Design review: a two-helix minibinder against a UbiC transcription regulator-associated domain

The target is the UbiC transcription regulator-associated domain-containing protein from an unclassified member of Candidatus Rokubacteria, and the sequence used here may be one domain of it. Domains of this family are best known as the ligand-sensing part of bacterial transcription regulators.

Target sequence: MLYRHAGRGTFSTPTPGGGDRKLRVIGSVGDMVAMGEETWFKLLSREVVPVPANIAQALRLPPGSTAFRVVGVRHADNGPFQHVTAYVPEAIGRALSDEDLSKTSMIGAIERHFATSIKFMEQVTEATLAPRHVAELLQIRPRTPLLLFERTYFALSGEPVEHAQTYQTSRRYPYRMVLSRAERRS

Starting binder, 67 residues: SQERVEETAQELLDAMEFNALQTAAEMGIKDLEEVRKQFQKQDPPIYKQLVETLEPAFKELEEEEEQ

The predicted pose of the binder on its target:
Amino acid sequence: MLYRHAGRGTFSTPTPGGGDRKLRVIGSVGDMVAMGEETWFKLLSREVVPVPANIAQALRLPPGSTAFRVVGVRHADNGPFQHVTAYVPEAIGRALSDEDLSKTSMIGAIERHFATSIKFMEQVTEATLAPRHVAELLQIRPRTPLLLFERTYFALSGEPVEHAQTYQTSRRYPYRMVLSRAERRS
Amino acid sequence: SQERVEETAQELLDAMEFNALQTAAEMGIKDLEEVRKQFQKQDPPIYKQLVETLEPAFKELEEEEEQ
């Protein structure tokens, strides 16, 4: 079985037509993540809404609760690549400004405002076909294959603080992945 | 075509790995190599599911393009 995943050192594609020209060796895995291009979040809406039952369950909210819903699209230089719907408990959502939401990740803003730390995250991922409204916002055809992430972030207390539904296109990070052997310090 | 399905499945799998690493970095997890190893343990069944999901979708899209 063959697959394209980087380990330490040299990474190469198994695709016959691709060859090695897509690959160079640089730093550690952390260096690879830092080489990603800058992105920004375009906020489309933020409002308090009745919580759908599955979201209430994910956030451990009582039936009939409301939550703060944030909808937006993350962009890179070559266009939009993520459509995000995030739900947070109402008190958390009311404290976040538009600037908090557009300049950082949602979890980063929560951690700063509430002096809390995220302990762990649970995610379910699936491939699906882009719904029409998502496709329009991502500037792709309806039914284009993409990823759907469903995430719940949990604070150190064990309480859920955010549930997000994210559609992501496959082309957002056209990487030239370069791995190198680097001396470890720890 | 099957080649396109497999190519897209690999692209989506690569995007999933990147998302996992980026999310771990955002959470302050420092051992990104361990995150990669844990993700890689799931590669074979994930790739199979991606292909199975994509095959009917590409067949449908190809039929629409022929109109």

Every structure here is a computed model, and every rise, fall or unchanged result is a computational estimate, not a measurement.

The starting design lays two helices across a face of the target built largely from strands. In helix 1, the binder's L12 and M16 cover the target's L146, L147 and T125, N19 hydrogen-bonds to the target's Q123 and R151, and M27 sits against F120, M121 and Y153. F18, on the same helix, meets the target's Y173 and Y175. Helix 2 places T53, L54, A57 and F58 near the target's A127, P145 and L129, while E60 forms a salt bridge with R143. The site is therefore mostly nonpolar, with polar and charged spots among the greasy ones.

The first design carries two replacements, F18W in helix 1 and F58G in helix 2. Computed binding goes down. In the starting design the binder's F18 touches the target's Y173 and Y175, and F58 rests on P145. With both changed, the model no longer settles on a dependable placement, so the new contacts cannot be read. Glycine's flexibility may loosen helix 2, but the pair leaves the blame unassigned. The starting design remains the current lead.

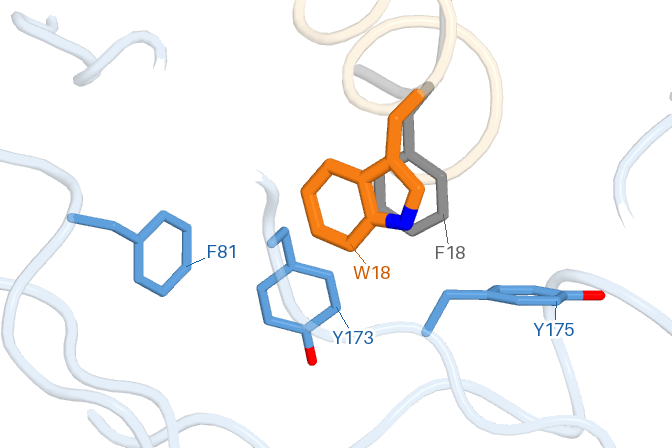
Close-up of F18W, with the old side chain gray, the new one orange and the target's F81, Y173 and Y175 blue. The close-ups each come from a single predicted structure, whose polar contacts are dashed; the description keeps to bonds found in a majority of the models.

Next come F18P and T23V, both in helix 1. Computed binding goes down sharply. F18 again gives up its place beside the target's two tyrosines, and T23 had been touching the target's M121 and hydrogen-bonding to R151. No trustworthy pose emerges. Proline tends to disrupt a helix, which is a likely reason, though T23V changes at the same time and its share cannot be separated. The current lead stays as it was.

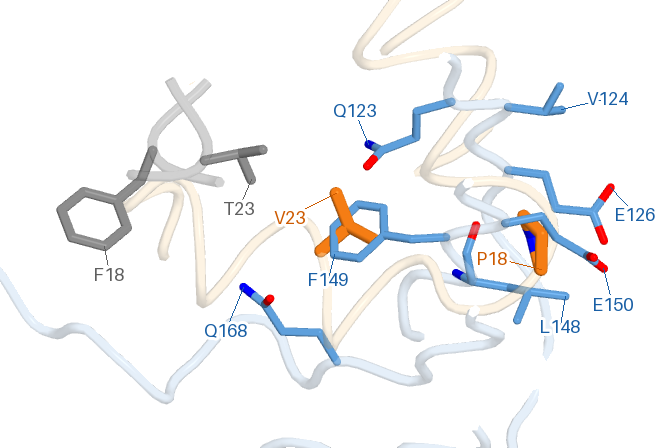
Close-up of F18P and T23V, the variant laid onto the earlier design's pose, near the target's Q123, F149 and Q168.

Another design pairs T23V with E26D, one helical turn apart in helix 1. Computed binding goes up, and by a large margin. The threonine's hydrogen bond to the target's R151 is gone, but V23 now lies against M121, R151 and Y153. At position 26 the glutamate had only grazed the target's S105, whereas the aspartate sits against S105 and I107. The binder shifts on the surface, and N19 loses its hydrogen bond to R151. A nonpolar valine plausibly suits M121 and Y153 better than threonine does, but the two replacements were not tested apart. Both are carried forward in the new current lead.

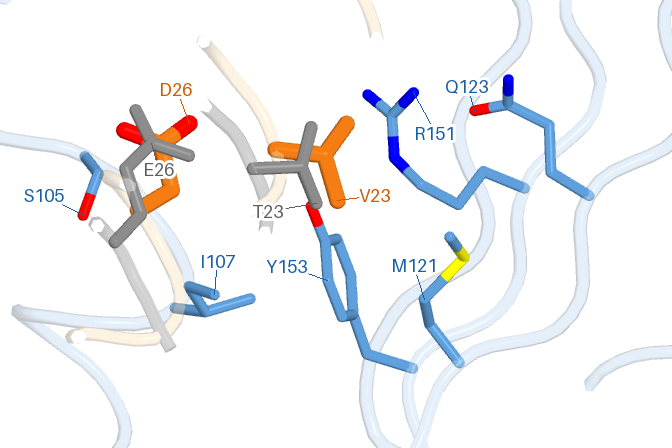
Close-up of T23V and E26D beside the target's S105, I107, M121, R151 and Y153.

E33P is a single replacement near the start of helix 2. Computed binding holds level. The binder's E33 has no lasting contact with the target, and P33 does little more than brush the target's L23. The pose moves, giving the binder's R36 a salt bridge with the target's D31 and bringing T53 against the target's Y3, yet these additions bring no predicted gain. Since the glutamate was not touching the target, little may have been lost with it. The current lead is kept.

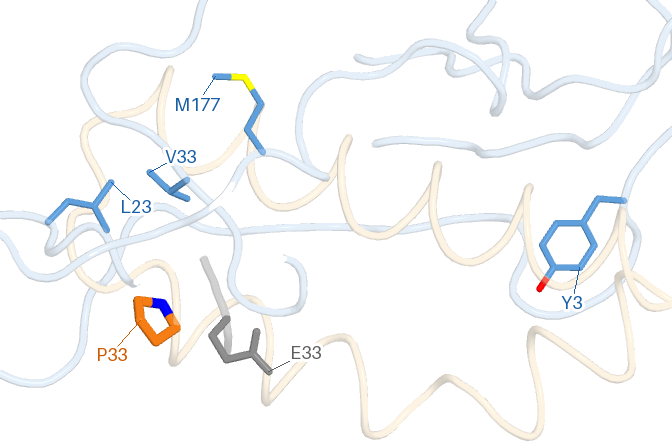
Close-up of E33P, with the target's Y3, L23, V33 and M177.

F39Q and E60D, both in helix 2, are tried together. Computed binding is essentially unchanged. The binder's F39 had only a glancing contact with the target's R8, and Q39 has none that lasts. E60 had been paired with the target's R143; aspartate keeps the negative charge but is shorter, which may be why the salt bridge disappears. The pose shifts, and the lost contacts carry no visible penalty in the prediction. The current lead does not change.

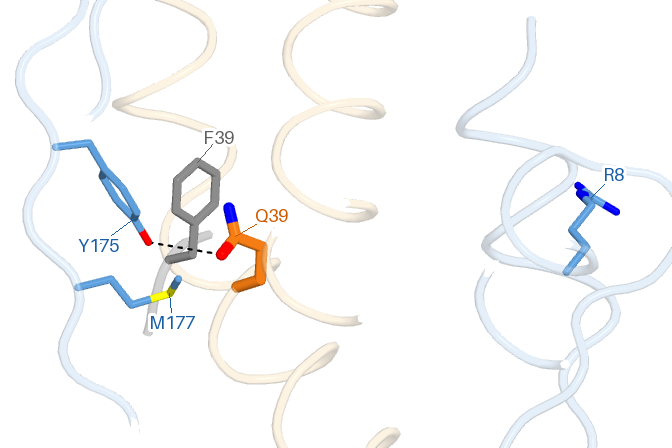
Close-up of F39Q, with the target's R8, Y175 and M177.

R36M swaps a charged side chain for a nonpolar one in helix 2. Computed binding drops steeply. That is surprising from the contacts alone, because in the current lead the binder's R36 only skims the target's F11. The model finds no reliable placement for the methionine version. Losing the positive charge may matter, but the listed contacts do not show how. The current lead stands.

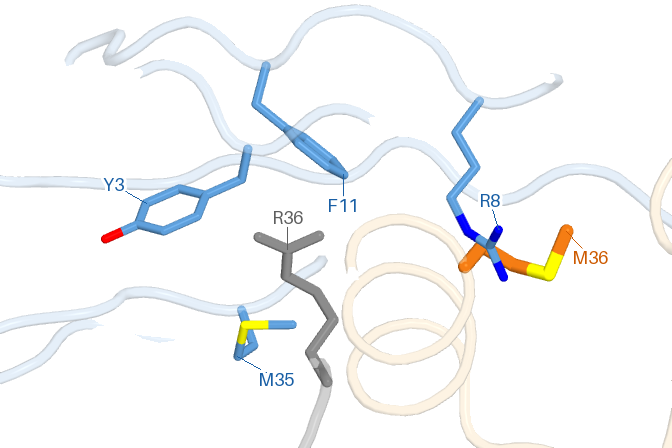
Close-up of R36M, the variant laid onto the earlier design's pose, with the target's Y3, R8, F11 and M35.

The same position is tested again as R36H, now alongside L13Y in helix 1. Computed binding falls a long way. L13 has no steady contact with the target, and neither does the tyrosine that replaces it. H36 loses even the light touch on F11, and the shifted pose brings the binder's F18 against the target's Y173 without making up the difference. Histidine is mostly uncharged near neutral pH, so this fits the idea that position 36 needs its full positive charge, although L13Y may share the blame. The current lead is retained.

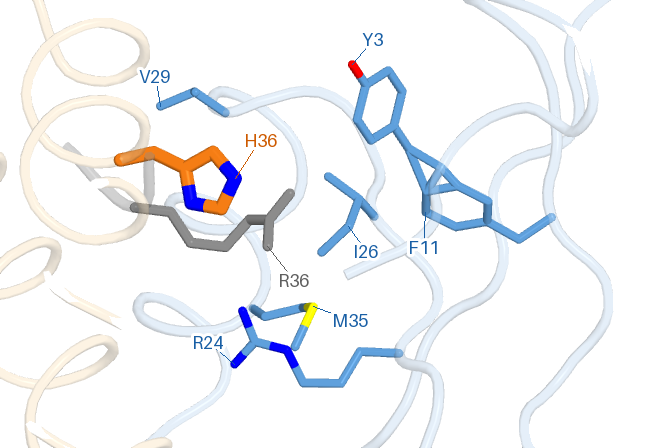
Close-up of R36H, with the target's Y3, F11, R24, I26, V29 and M35.

A57L stands alone, in helix 2. Computed binding goes up, by a clear though not dramatic step. The binder's A57 had only a light contact with the target's L129. L57 reaches both T128 and L129, and the pose adjusts around it. The larger nonpolar side chain probably covers more of this nonpolar patch, and with no second replacement the gain belongs to this one. A57L joins T23V and E26D in the new current lead.

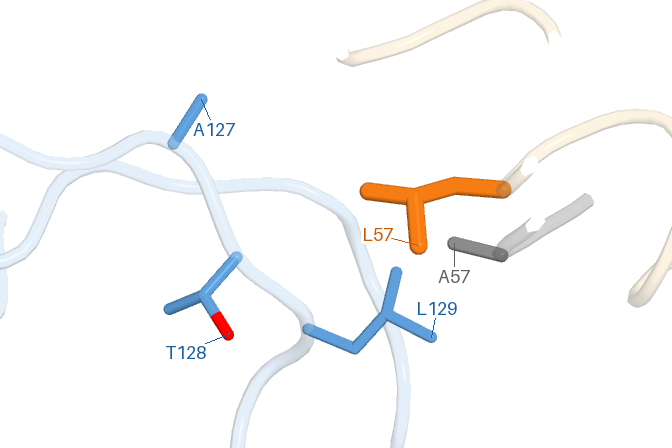
Close-up of A57L against the target's A127, T128 and L129.

E11A, in helix 1, is combined with a second test of E33P. Computed binding stays about where it was. The binder's E11 hydrogen-bonds to the target's S170, while A11 simply rests against that serine. Position 33 is clear of the target both before and after. The pose shifts, and the lost hydrogen bond costs nothing visible, perhaps because the small alanine still fits beside S170. The current lead remains.

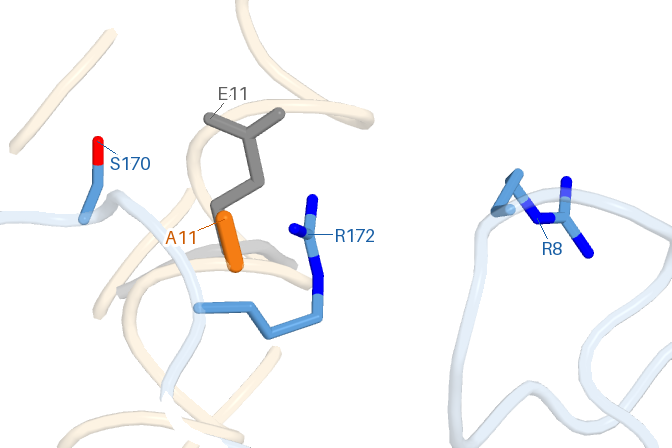
Close-up of E11A, with the target's R8, S170 and R172.

L12A in helix 1 and F58L in helix 2 are made together. Computed binding collapses. In the current lead the binder's L12 covers the target's L146, L147 and S170, while F58 sits on P145. The altered design has no dependable pose. Alanine offers far less nonpolar surface than leucine, a plausible cost beside L146 and L147, but F58L is present too and the loss cannot be divided. The current lead is unaffected.

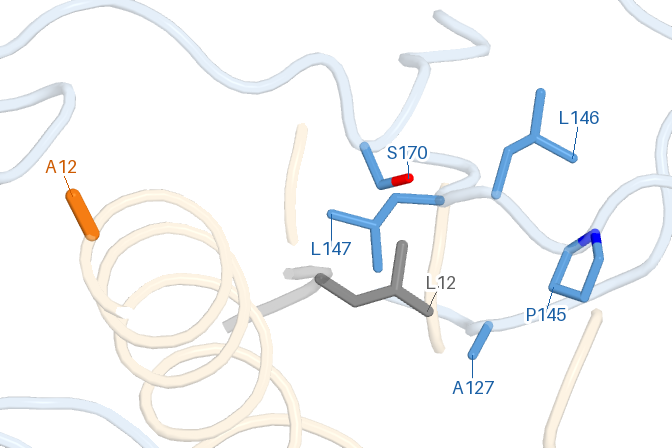
Close-up of L12A, the variant laid onto the earlier design's pose, near the target's L146, L147 and S170.

Q10P, early in helix 1, is paired with D43A in helix 2. Computed binding barely moves. The binder's Q10 makes no lasting contact with the target, and the proline makes none either. D43 had been lying against the target's H5, a contact that alanine loses. As the pose shifts, the binder's L21 reaches the target's M32 and Y175, and the binder's L32 also reaches M32. These new nonpolar contacts may offset what was lost. The current lead holds its place.

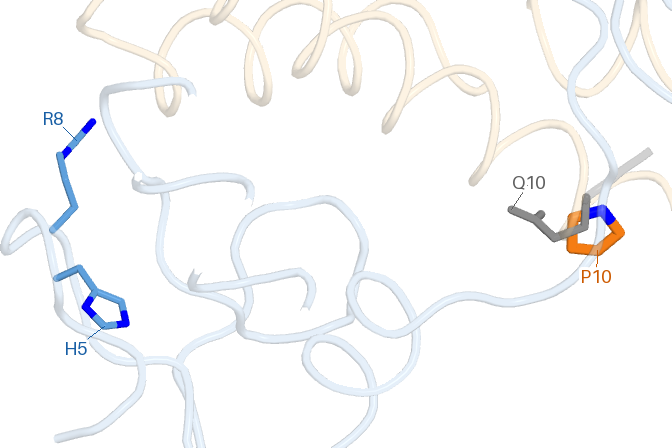
Close-up of Q10P, with the target's H5 and R8.

D43A returns, this time with F58Q, also in helix 2. Computed binding shows no real change. D43 loses the target's H5 and F58 loses P145, with neither new side chain making a steady contact. The pose shifts, but nothing in the contacts explains why two losses go unpunished. It does suggest that neither side chain is essential in the prediction. The current lead carries on.

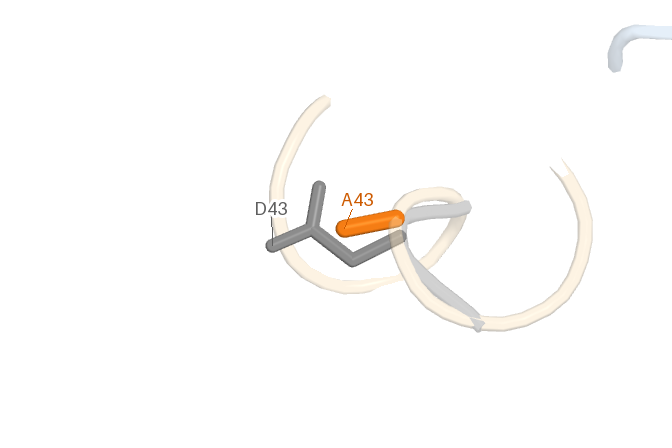
Close-up of D43A, with the old binder laid onto the new pose and no target residue close enough to be drawn.

M16R in helix 1 and L61P in helix 2 form the next pair. Computed binding falls heavily. The binder's M16 lies against the target's T125 and L147, and L61 against L129 and R143. No reliable pose survives. A charged arginine is a poor match for nonpolar L147, and a proline at position 61 could disturb helix 2; the result does not say which matters more. The current lead is unchanged.

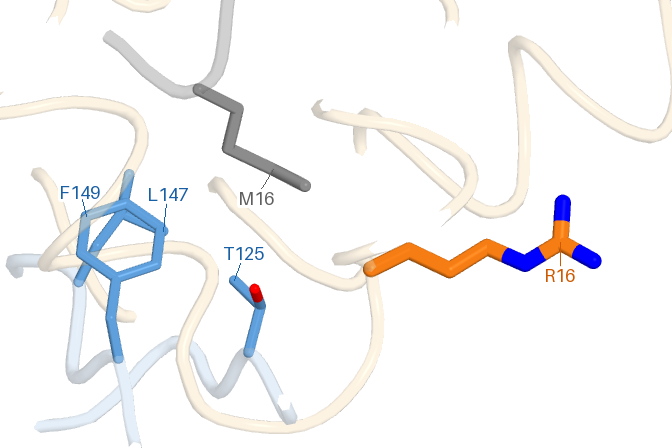
Close-up of M16R, the variant laid onto the earlier design's pose, with the target's T125, L147 and F149.

Position 16 is tried with the opposite charge in M16E, together with N19R on the same helix. Computed binding again goes down by a large amount. M16 would leave the target's T125 and L147, and N19 its hydrogen bond to Q123 and its contact with F149. The pose is not dependable. Negative charge appears no better suited than positive beside L147, with the caution that M16 was altered alongside another residue both times. The current lead stays.

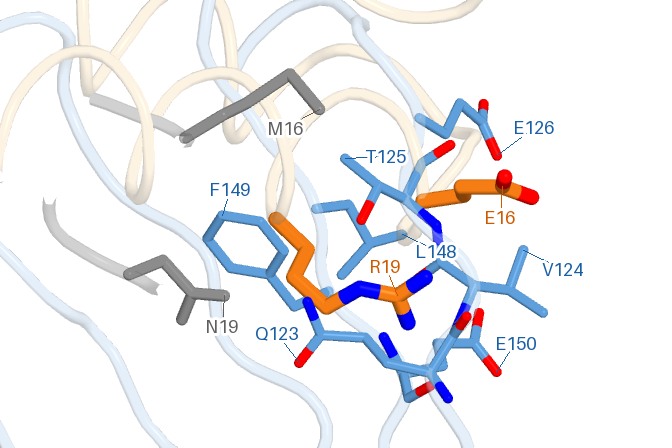
Close-up of M16E and N19R, the variant laid onto the earlier design's pose, near the target's Q123, T125 and F149.

A20T is a lone replacement in helix 1. Computed binding is flat. Neither the alanine nor the threonine has a lasting contact with the target, which fits the small effect. The pose shifts, and the binder's L61 loses its contact with the target's R143, again without a noticeable price. The current lead is not replaced.

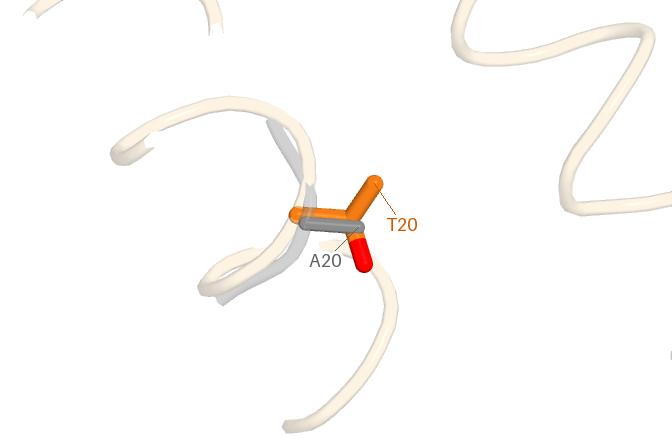
Close-up of A20T, with no target residue close enough to be drawn.

N19D and V23P both fall in helix 1. Computed binding plunges. N19 had been hydrogen-bonded to the target's Q123 and set against F149, while V23 covered M121, R151 and Y153. The model gives no dependable pose. Proline within the helix is a likely source of trouble, but N19D adds a negative charge at the same time, so the cause stays open. The current lead is left as it was.

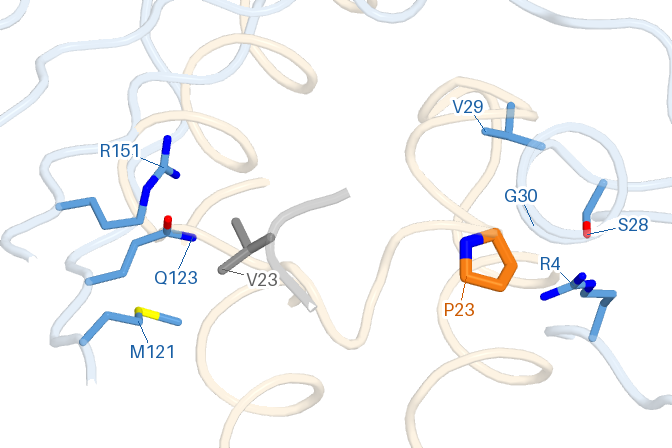
Close-up of V23P, the variant laid onto the earlier design's pose, near the target's V29, M121, Q123 and R151.

The best design overall is the starting sequence with T23V, E26D and A57L, and its computed binding is far above the start. Its modelled interface also includes the binder's F18 on the target's F81, Q22 hydrogen-bonded to Q82, a hydrogen bond from the backbone of A15 to Q168, and salt bridges from both E60 and E64 to R143.

Final binder: SQERVEETAQELLDAMEFNALQVAADMGIKDLEEVRKQFQKQDPPIYKQLVETLEPLFKELEEEEEQ

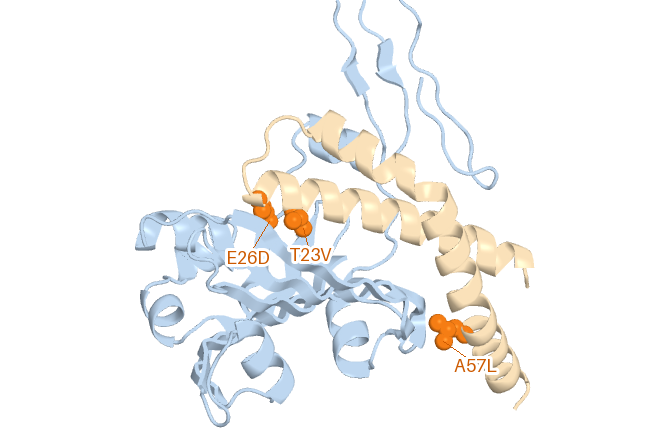
The whole final complex, target pale blue and binder pale orange, with the replaced side chains V23, D26 and L57 as orange spheres.

For this target, the predictions favor a nonpolar core running along both helices. Position 57 has the clearest evidence: leucine over T128 and L129 beats alanine on its own. Position 23 favors valine against M121 and Y153, and position 26 a short acidic side chain near S105 and I107, though that gain was only seen with both in place. Leucine at 12 and methionine at 16 look worth keeping over L146, L147 and T125, as does a neutral asparagine at 19 beside Q123 and F149; every change there came with a partner and fared badly. Arginine at 36 also deserves keeping, since methionine alone is costly, even if the contacts do not say why. The predictions advise against charge at position 16 and proline at 18 or 23, with the same caution about paired changes. There is more freedom at 11, 20, 33, 39 and 43, and at 58 for glutamine. At position 60, losing the salt bridge to R143 carried no visible cost.